The target is a bacterial cysteine hydrolase. The site centres on one of its β-strands, with the neighbouring loops and helices.

Target sequence: MEIEKNSALLVIDIQQEDFLLKGLKVDTLYLIGGLTDVCIHYTAVDAHQHDYHLRVVTDAVAGSSEEAHRYALKAIQYLQRDALITVKDVEDE

Starting 70-residue minibinder: QNRYRFRTQRVPFQVNGRRIAIIGFFLYPDGDDDDDDDEERREIERRVRHNRVIFRRLVRIFQRKARRQQ

Predicted starting complex, target first:
């Protein structure tokens, strides 16, 4: 199903997701997919502002370039020190 | 012109007294793509499709964790 609109300018609106996620009492978001420097980064910032704990699975995200990928991860880690994890880390938790 | 449509998938779990959600962002090609000879974009699409496989693996990991908490 194609319900998503406009790739680069559509940031997932955490405001609507926040209503649903708060109803489920979710406090931690694991972010996977792409692009690290676009949708992942924008969602991470938005989720941080709504008081979610971030978990970006670094070996499960892909950026528009290696440099953009690394820069975005660094920016996310600046928001939350413990935000960056790997699949192995998830398994070991 | 839009290059991609994004689709999100959300899977909530409760693990170790925490409630979490896994949110996946997956690229889908726009049906009307006027700039489709971009090799860099094709590589990004492949990597993001691979991340969907990893997403399913993570769902299974959390499913196992949730069952062990009961």
């Amino acid at each position: 199903m194609e319900i998503e609109k406009n790739s680069a300018l559509l940031v997932i609106d955490i405001q609507q997701e926040d209503f649903l996620l708060k109803g489920l009492k979710v406090d931690t978001l694991y972010l996977i997919g792409g692009l690290t420097d676009v949708c992942i980064h924008y969602t991470a910032v938005d989720a941080h502002q709504h008081d979610y704990h971030l978990r970006v699975v670094t070996d499960a995200v892909a950026g528009s370039s290696e440099e953009a990928h690394r820069y975005a991860l660094k920016a996310i880690q600046y928001l939350q020190r413990d935000a960056l994890i790997t699949v192995k880390d998830v398994e070991d938790e | 012109q839009n290059r991609y449509r994004f689709r999100t998938q959300r899977v909530p779990f409760q693990v170790n007294g925490r409630r979490i959600a896994i949110i996946g962002f997956f690229l889908y090609p726009d049906g009307d793509d006027d700039d489709d000879d971009d090799e860099e974009r094709r590589e990004i699409e492949r990597r993001v499709r691979h991340n969907r496989v990893i997403f399913r693996r993570l769902v299974r990991i959390f499913q196992r964790k949730a069952r062990r908490q009961q």

The binder's second strand pairs with target T28 to I32, its first strand passes target E17 and L24, and its helix runs from target A62 toward E91. Substituted positions always belong to the binder, and the best design so far is the reference. All structures and effects come from comparing computed models, not from measurement.

## Variant 1

E replaces R at position 10, with no predicted change in binding. R10, on the first strand, forms a salt bridge with target E17, while E10 finds no stable partner. The bridge seems to be worth little.

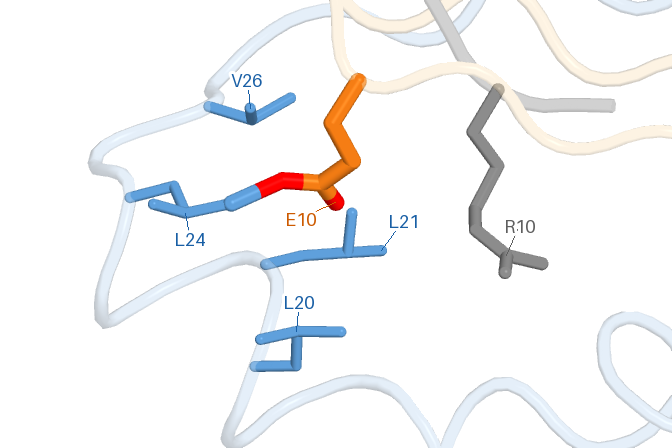
R to E at position 10 near target L21 and L24, with the old side chain gray, the new one orange and target residues blue. Each close-up shows one of several predicted models, with close polar atoms joined by dashes; the discussion ignores those that don't recur across predictions.

## Variant 2

R to K at position 7, R to E at 18, I to P at 23 and E to R at 40 give a large predicted loss. No reliable complex emerges. Proline is the likeliest cause: binder I23 packs against target L29 and L31 and makes backbone hydrogen bonds with Y30 and I32, and proline lacks the amide hydrogen for that pairing.

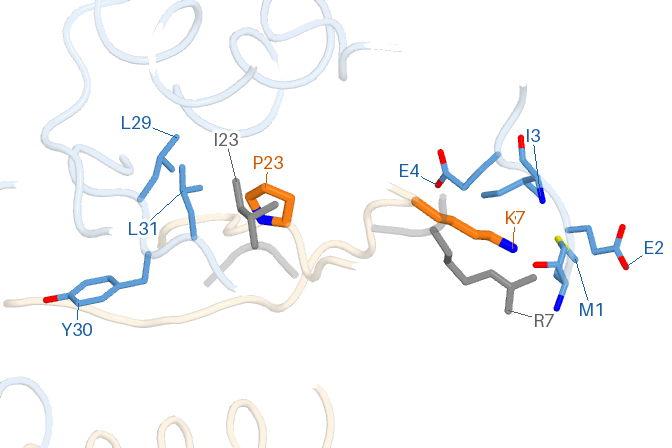
I to P at position 23 and R to K at 7, with target E2 to E4 and L29 to L31.

## Variant 3

With R to K at position 5, R to E at 7, R to T at 18 and R to P at 19, predicted binding holds steady. T18 trades a salt bridge with target E93 for contact with D27. P19 loses hydrogen bonds to target L24 and T28 but keeps the one to D27, so this end of the strand appears forgiving.

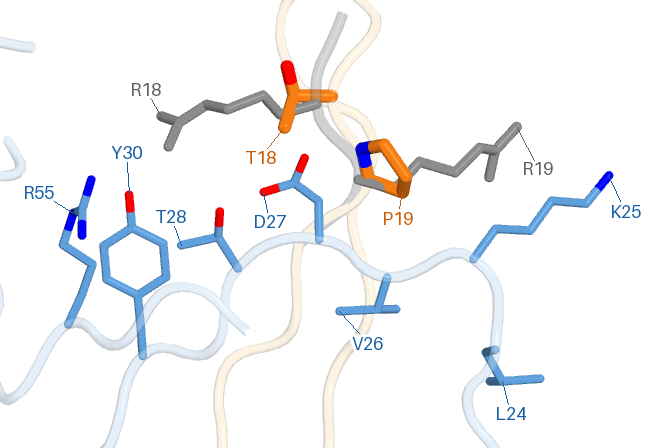
R to P at position 19 and R to T at 18, beside target K25 to T28.

## Variant 4

Combining R to W at position 5, R to L at 19, I to S at 20 and N to I at 51 is predicted to bind worse. L19 loses its hydrogen bonds to the target, and S20 offers target T28 and Y30 less nonpolar surface. On the helix, I51 cannot hydrogen-bond to the backbone of target G33 and A60 as asparagine does. Any of these could contribute.

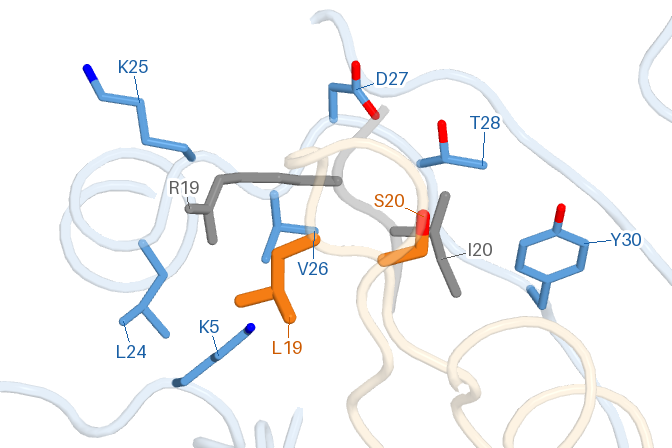
R to L at position 19 and I to S at 20, with target V26, T28 and Y30.

## Variant 5

N to M at position 2, R to P at 18, R to Y at 19 and R to Y at 64 bring a large predicted loss. The binder has no dependable placement, leaving no contacts to interpret. Proline at 18 may distort the start of the pairing strand.

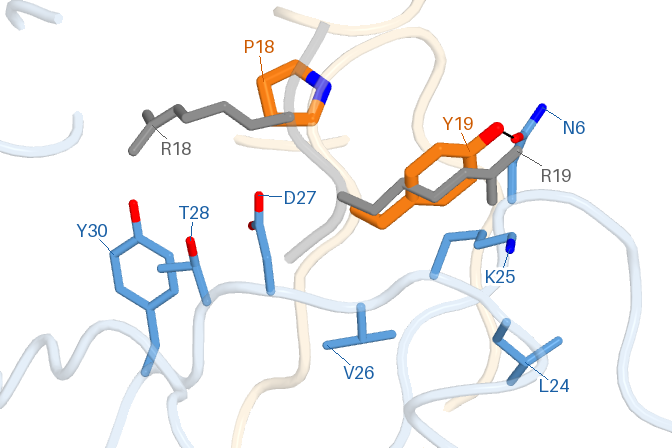
R to Y at position 19 and R to P at 18, near target L24 to T28.

## Variant 6

R to T at position 3 leaves predicted binding unchanged. Neither side chain engages the target from this loop.

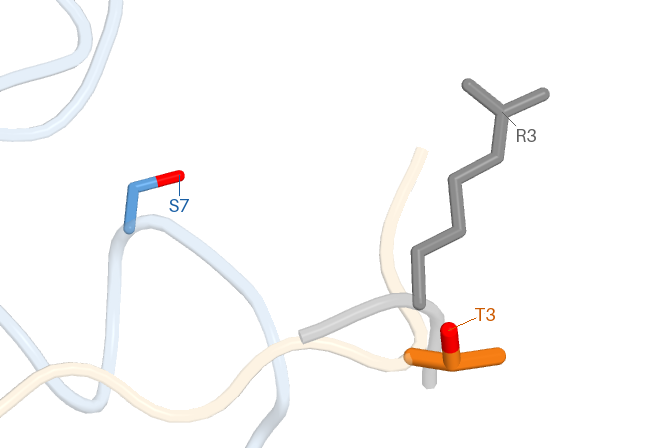
R to T at position 3, with target S7.

## Variant 7

R to S at position 3 is also predicted to be neutral. Serine stays out of the interface, and a new contact between binder N51 and target V61 makes no evident difference.

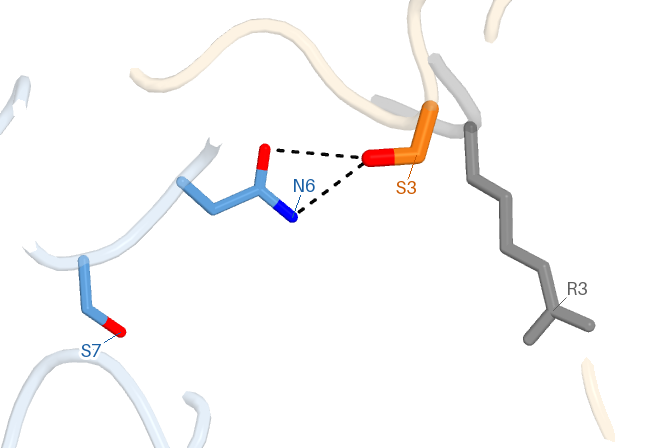
R to S at position 3, with target N6 and S7.

## Variant 8

R to I at position 10 produces a large predicted gain and becomes the reference. Isoleucine still packs against target E17, without the salt bridge. The contacts alone do not explain the gain; a β-branched, nonpolar residue may suit both the strand and the nearby target leucines better than either charged one.

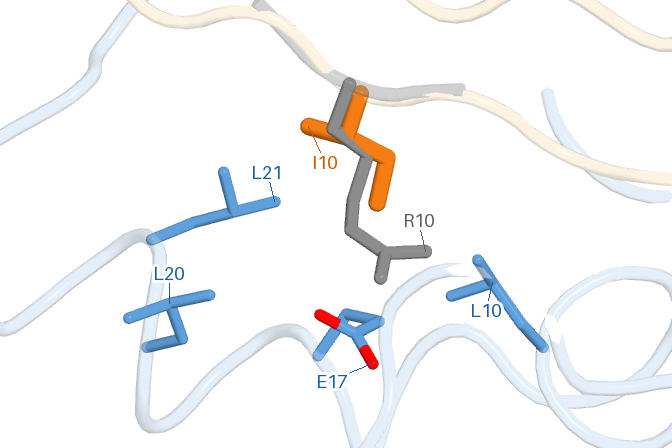
R to I at position 10, among target L10, E17, L20 and L21.

## Variant 9

A large predicted loss follows I to V at position 10, R to M at 18, F to L at 25 and L to E at 58. V10 and L25 keep most of the old contacts. Binder L58, however, sits among target I32, V57, V87 and V90. Glutamate gives up the three valines and puts a negative charge beside target E91, making it the main suspect.

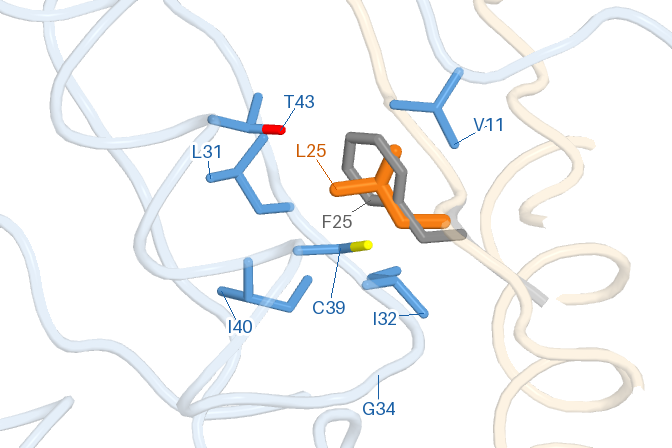
F to L at position 25, with target V11, C39, I40 and T43.

## Variant 10

R to Y at position 19, E to I at 40, L to Q at 58 and I to Q at 61 are together predicted to bind far worse. Y19 keeps its backbone bond to target D27. Q58 hydrogen-bonds to target E91 but again leaves the valines, suggesting that polarity is costly here even without charge.

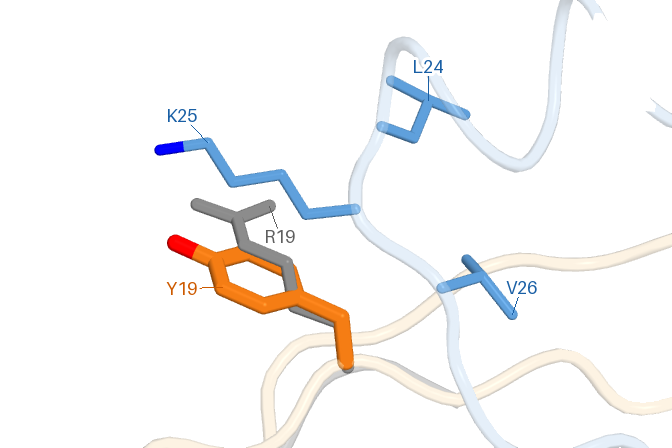
R to Y at position 19, beside target L24, K25 and V26.

## Variant 11

P to L at position 12 with G to D at 24 gives a predicted loss. The binder shifts, and L12 leaves target L24 for A8 and L10. Binder D24 presses a carboxylate against nonpolar target I32, while binder A21, I22 and N51 each lose an interaction. Either substitution could drive the movement.

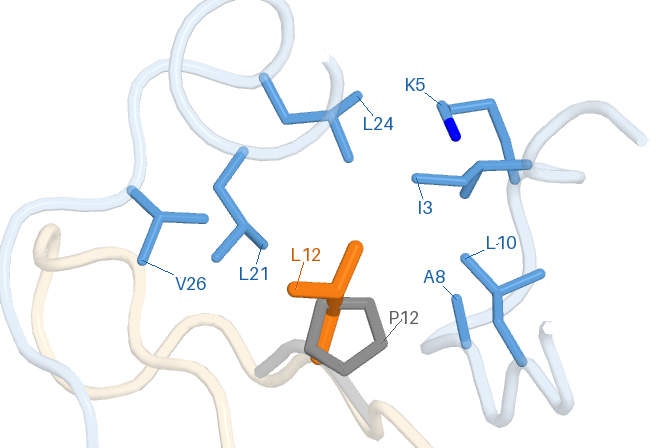
P to L at position 12, with target A8, L10 and L24.

## Variant 12

R to H at position 7 and N to Q at 51 are predicted to bind better, and both are carried forward. Position 7 has no lasting contact either way. Q51 keeps the hydrogen bond to target G33 but releases A60. The longer amide may fit more comfortably, though the contacts do not account for the gain.

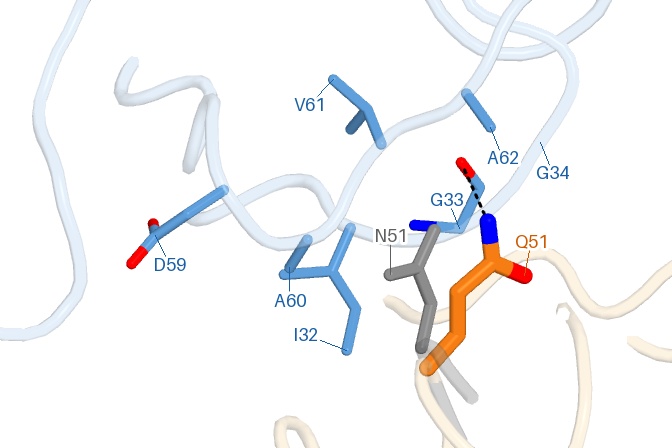
N to Q at position 51, with target G33 and A60.

## Variant 13

For F to Y at position 6, F to L at 26, R to K at 57 and K to M at 65, the predicted loss is large. Y6 gains a hydrogen bond to target L35, position 26 stays out of contact, and K57 keeps the salt bridge to target E91. M65 cannot hydrogen-bond to the backbone of target V90 and E93, a plausible but unisolated cause.

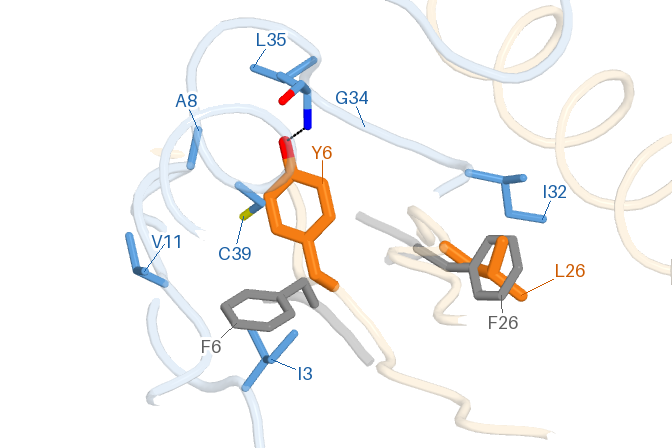
F to Y at position 6 and F to L at 26, with target G34, L35 and C39.

## Variant 14

F to Y at position 6, I to G at 10, R to Y at 19 and L to M at 58 make no predicted difference. M58 retains target I32, V87 and V90 and adds Y30, consistent with a need for nonpolar bulk. Y6 and G10 lose their target contacts. Tolerance of glycine is surprising after the isoleucine gain, and the other substitutions may compensate.

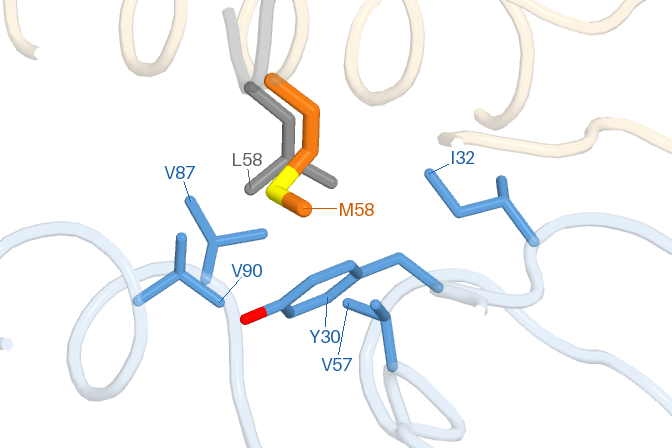
L to M at position 58, among target Y30, I32, V57, V87 and V90.

## Variant 15

Predicted binding stays level with R to H at position 18, R to V at 19, I to L at 22 and F to L at 25. H18 hydrogen-bonds to target D27, V19 keeps its backbone pairing, and L22 only grazes target Y30. L25 preserves the pairing and the contacts with target C39, I40 and T43, so an aromatic ring seems unnecessary.

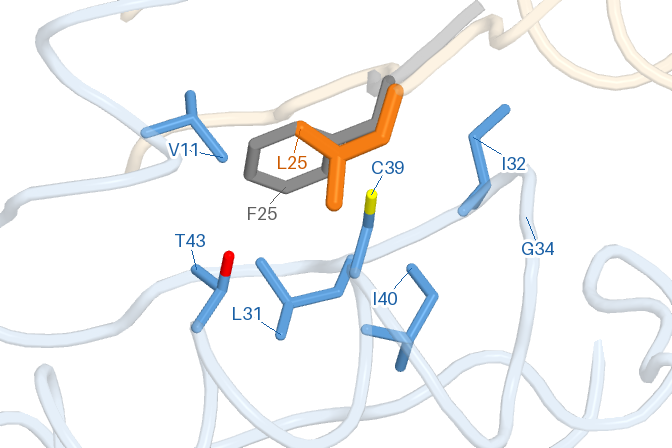
F to L at position 25, with target I32, G34, C39, I40 and T43.

## Variant 16

R to M at position 47 and F to M at 55 yield neither a predicted gain nor a loss. M47 keeps target A62 and adds L35, while M55 still covers target I32. Methionine apparently supplies enough packing at both helix positions.

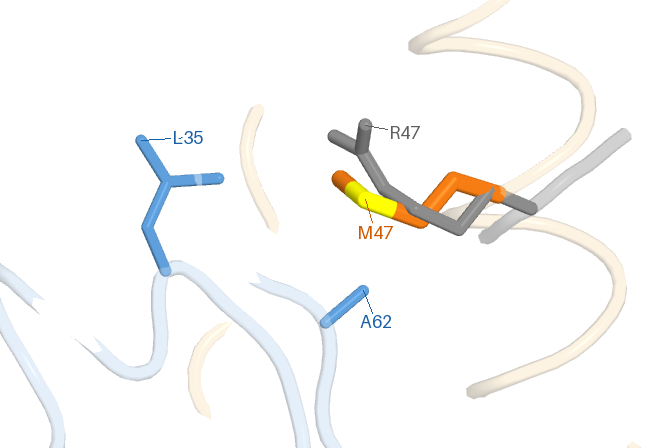
R to M at position 47, with target L35 and A62.

## Variant 17

F to M at position 6, E to R at 43, I to L at 61 and K to R at 65 deliver a predicted gain and form the new reference. M6 keeps target C39, and R43 makes no stable contact. L61 adds target V90 to its packing, while R65 adds a hydrogen bond to the target E91 backbone and a salt bridge with E93. A closer grip on this acidic tail is a reasonable explanation, though no substitution is isolated.

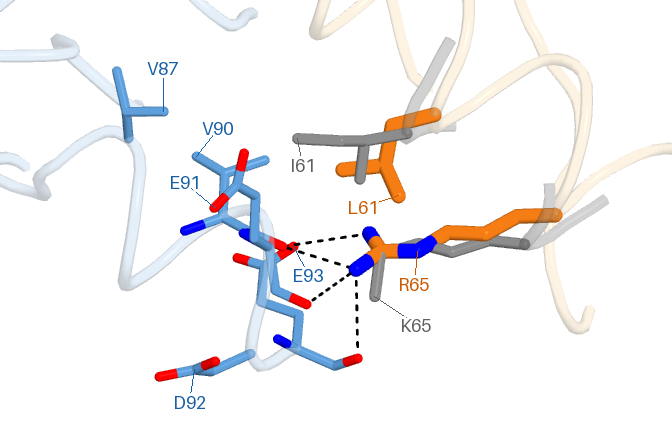
K to R at position 65 and I to L at 61, beside target V90 to E93.

## Variant 18

N to L at position 2 and T to I at 8 have no predicted effect on binding. Neither new side chain settles on the target, and binder F25 loses target C39 without apparent cost.

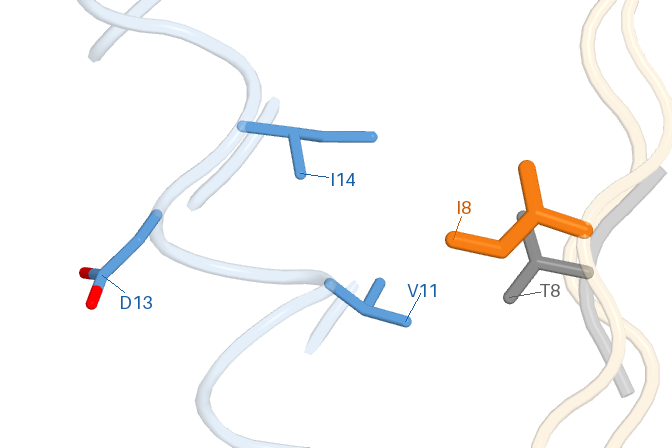
T to I at position 8, with target V11, D13 and I14.

## What the target wants

Variant 17 is the best overall, with a confidently modelled interface and a large predicted gain over the start. It carries M6, H7, I10, R43, Q51, L61 and R65.

Final sequence: QNRYRMHTQIVPFQVNGRRIAIIGFFLYPDGDDDDDDDEERRRIERRVRHQRVIFRRLVRLFQRRARRQQ

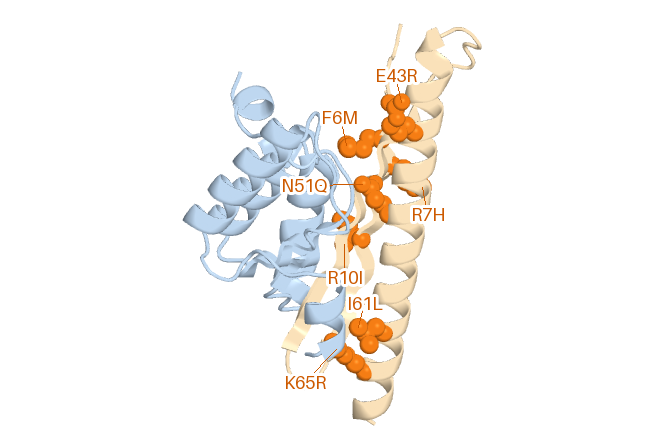
The final complex, with the target pale blue, the binder pale orange and side chains that differ from the start as orange spheres.

The predictions favor an unbroken binder strand paired with target T28 to G34, with nonpolar side chains at positions 20 to 23 and F or L at 25. Isoleucine at 10 is the only isolated gain, although glycine passes in one combination. Positions 3 and 19 accept varied residues.

On the binder helix, the models favor L or M at 58 against the target valines, F or M at 55 over target I32, and an amide at 51 for target G33. Toward the acidic tail they favor leucine at 61 and positive side chains at 57 and 65.

The likeliest things to avoid are proline at 18 or 23, polar residues at 58, loss of the hydrogen-bond donor at 65, and L12 combined with D24. Each appears only in variants with several substitutions, so the individual blame remains an inference.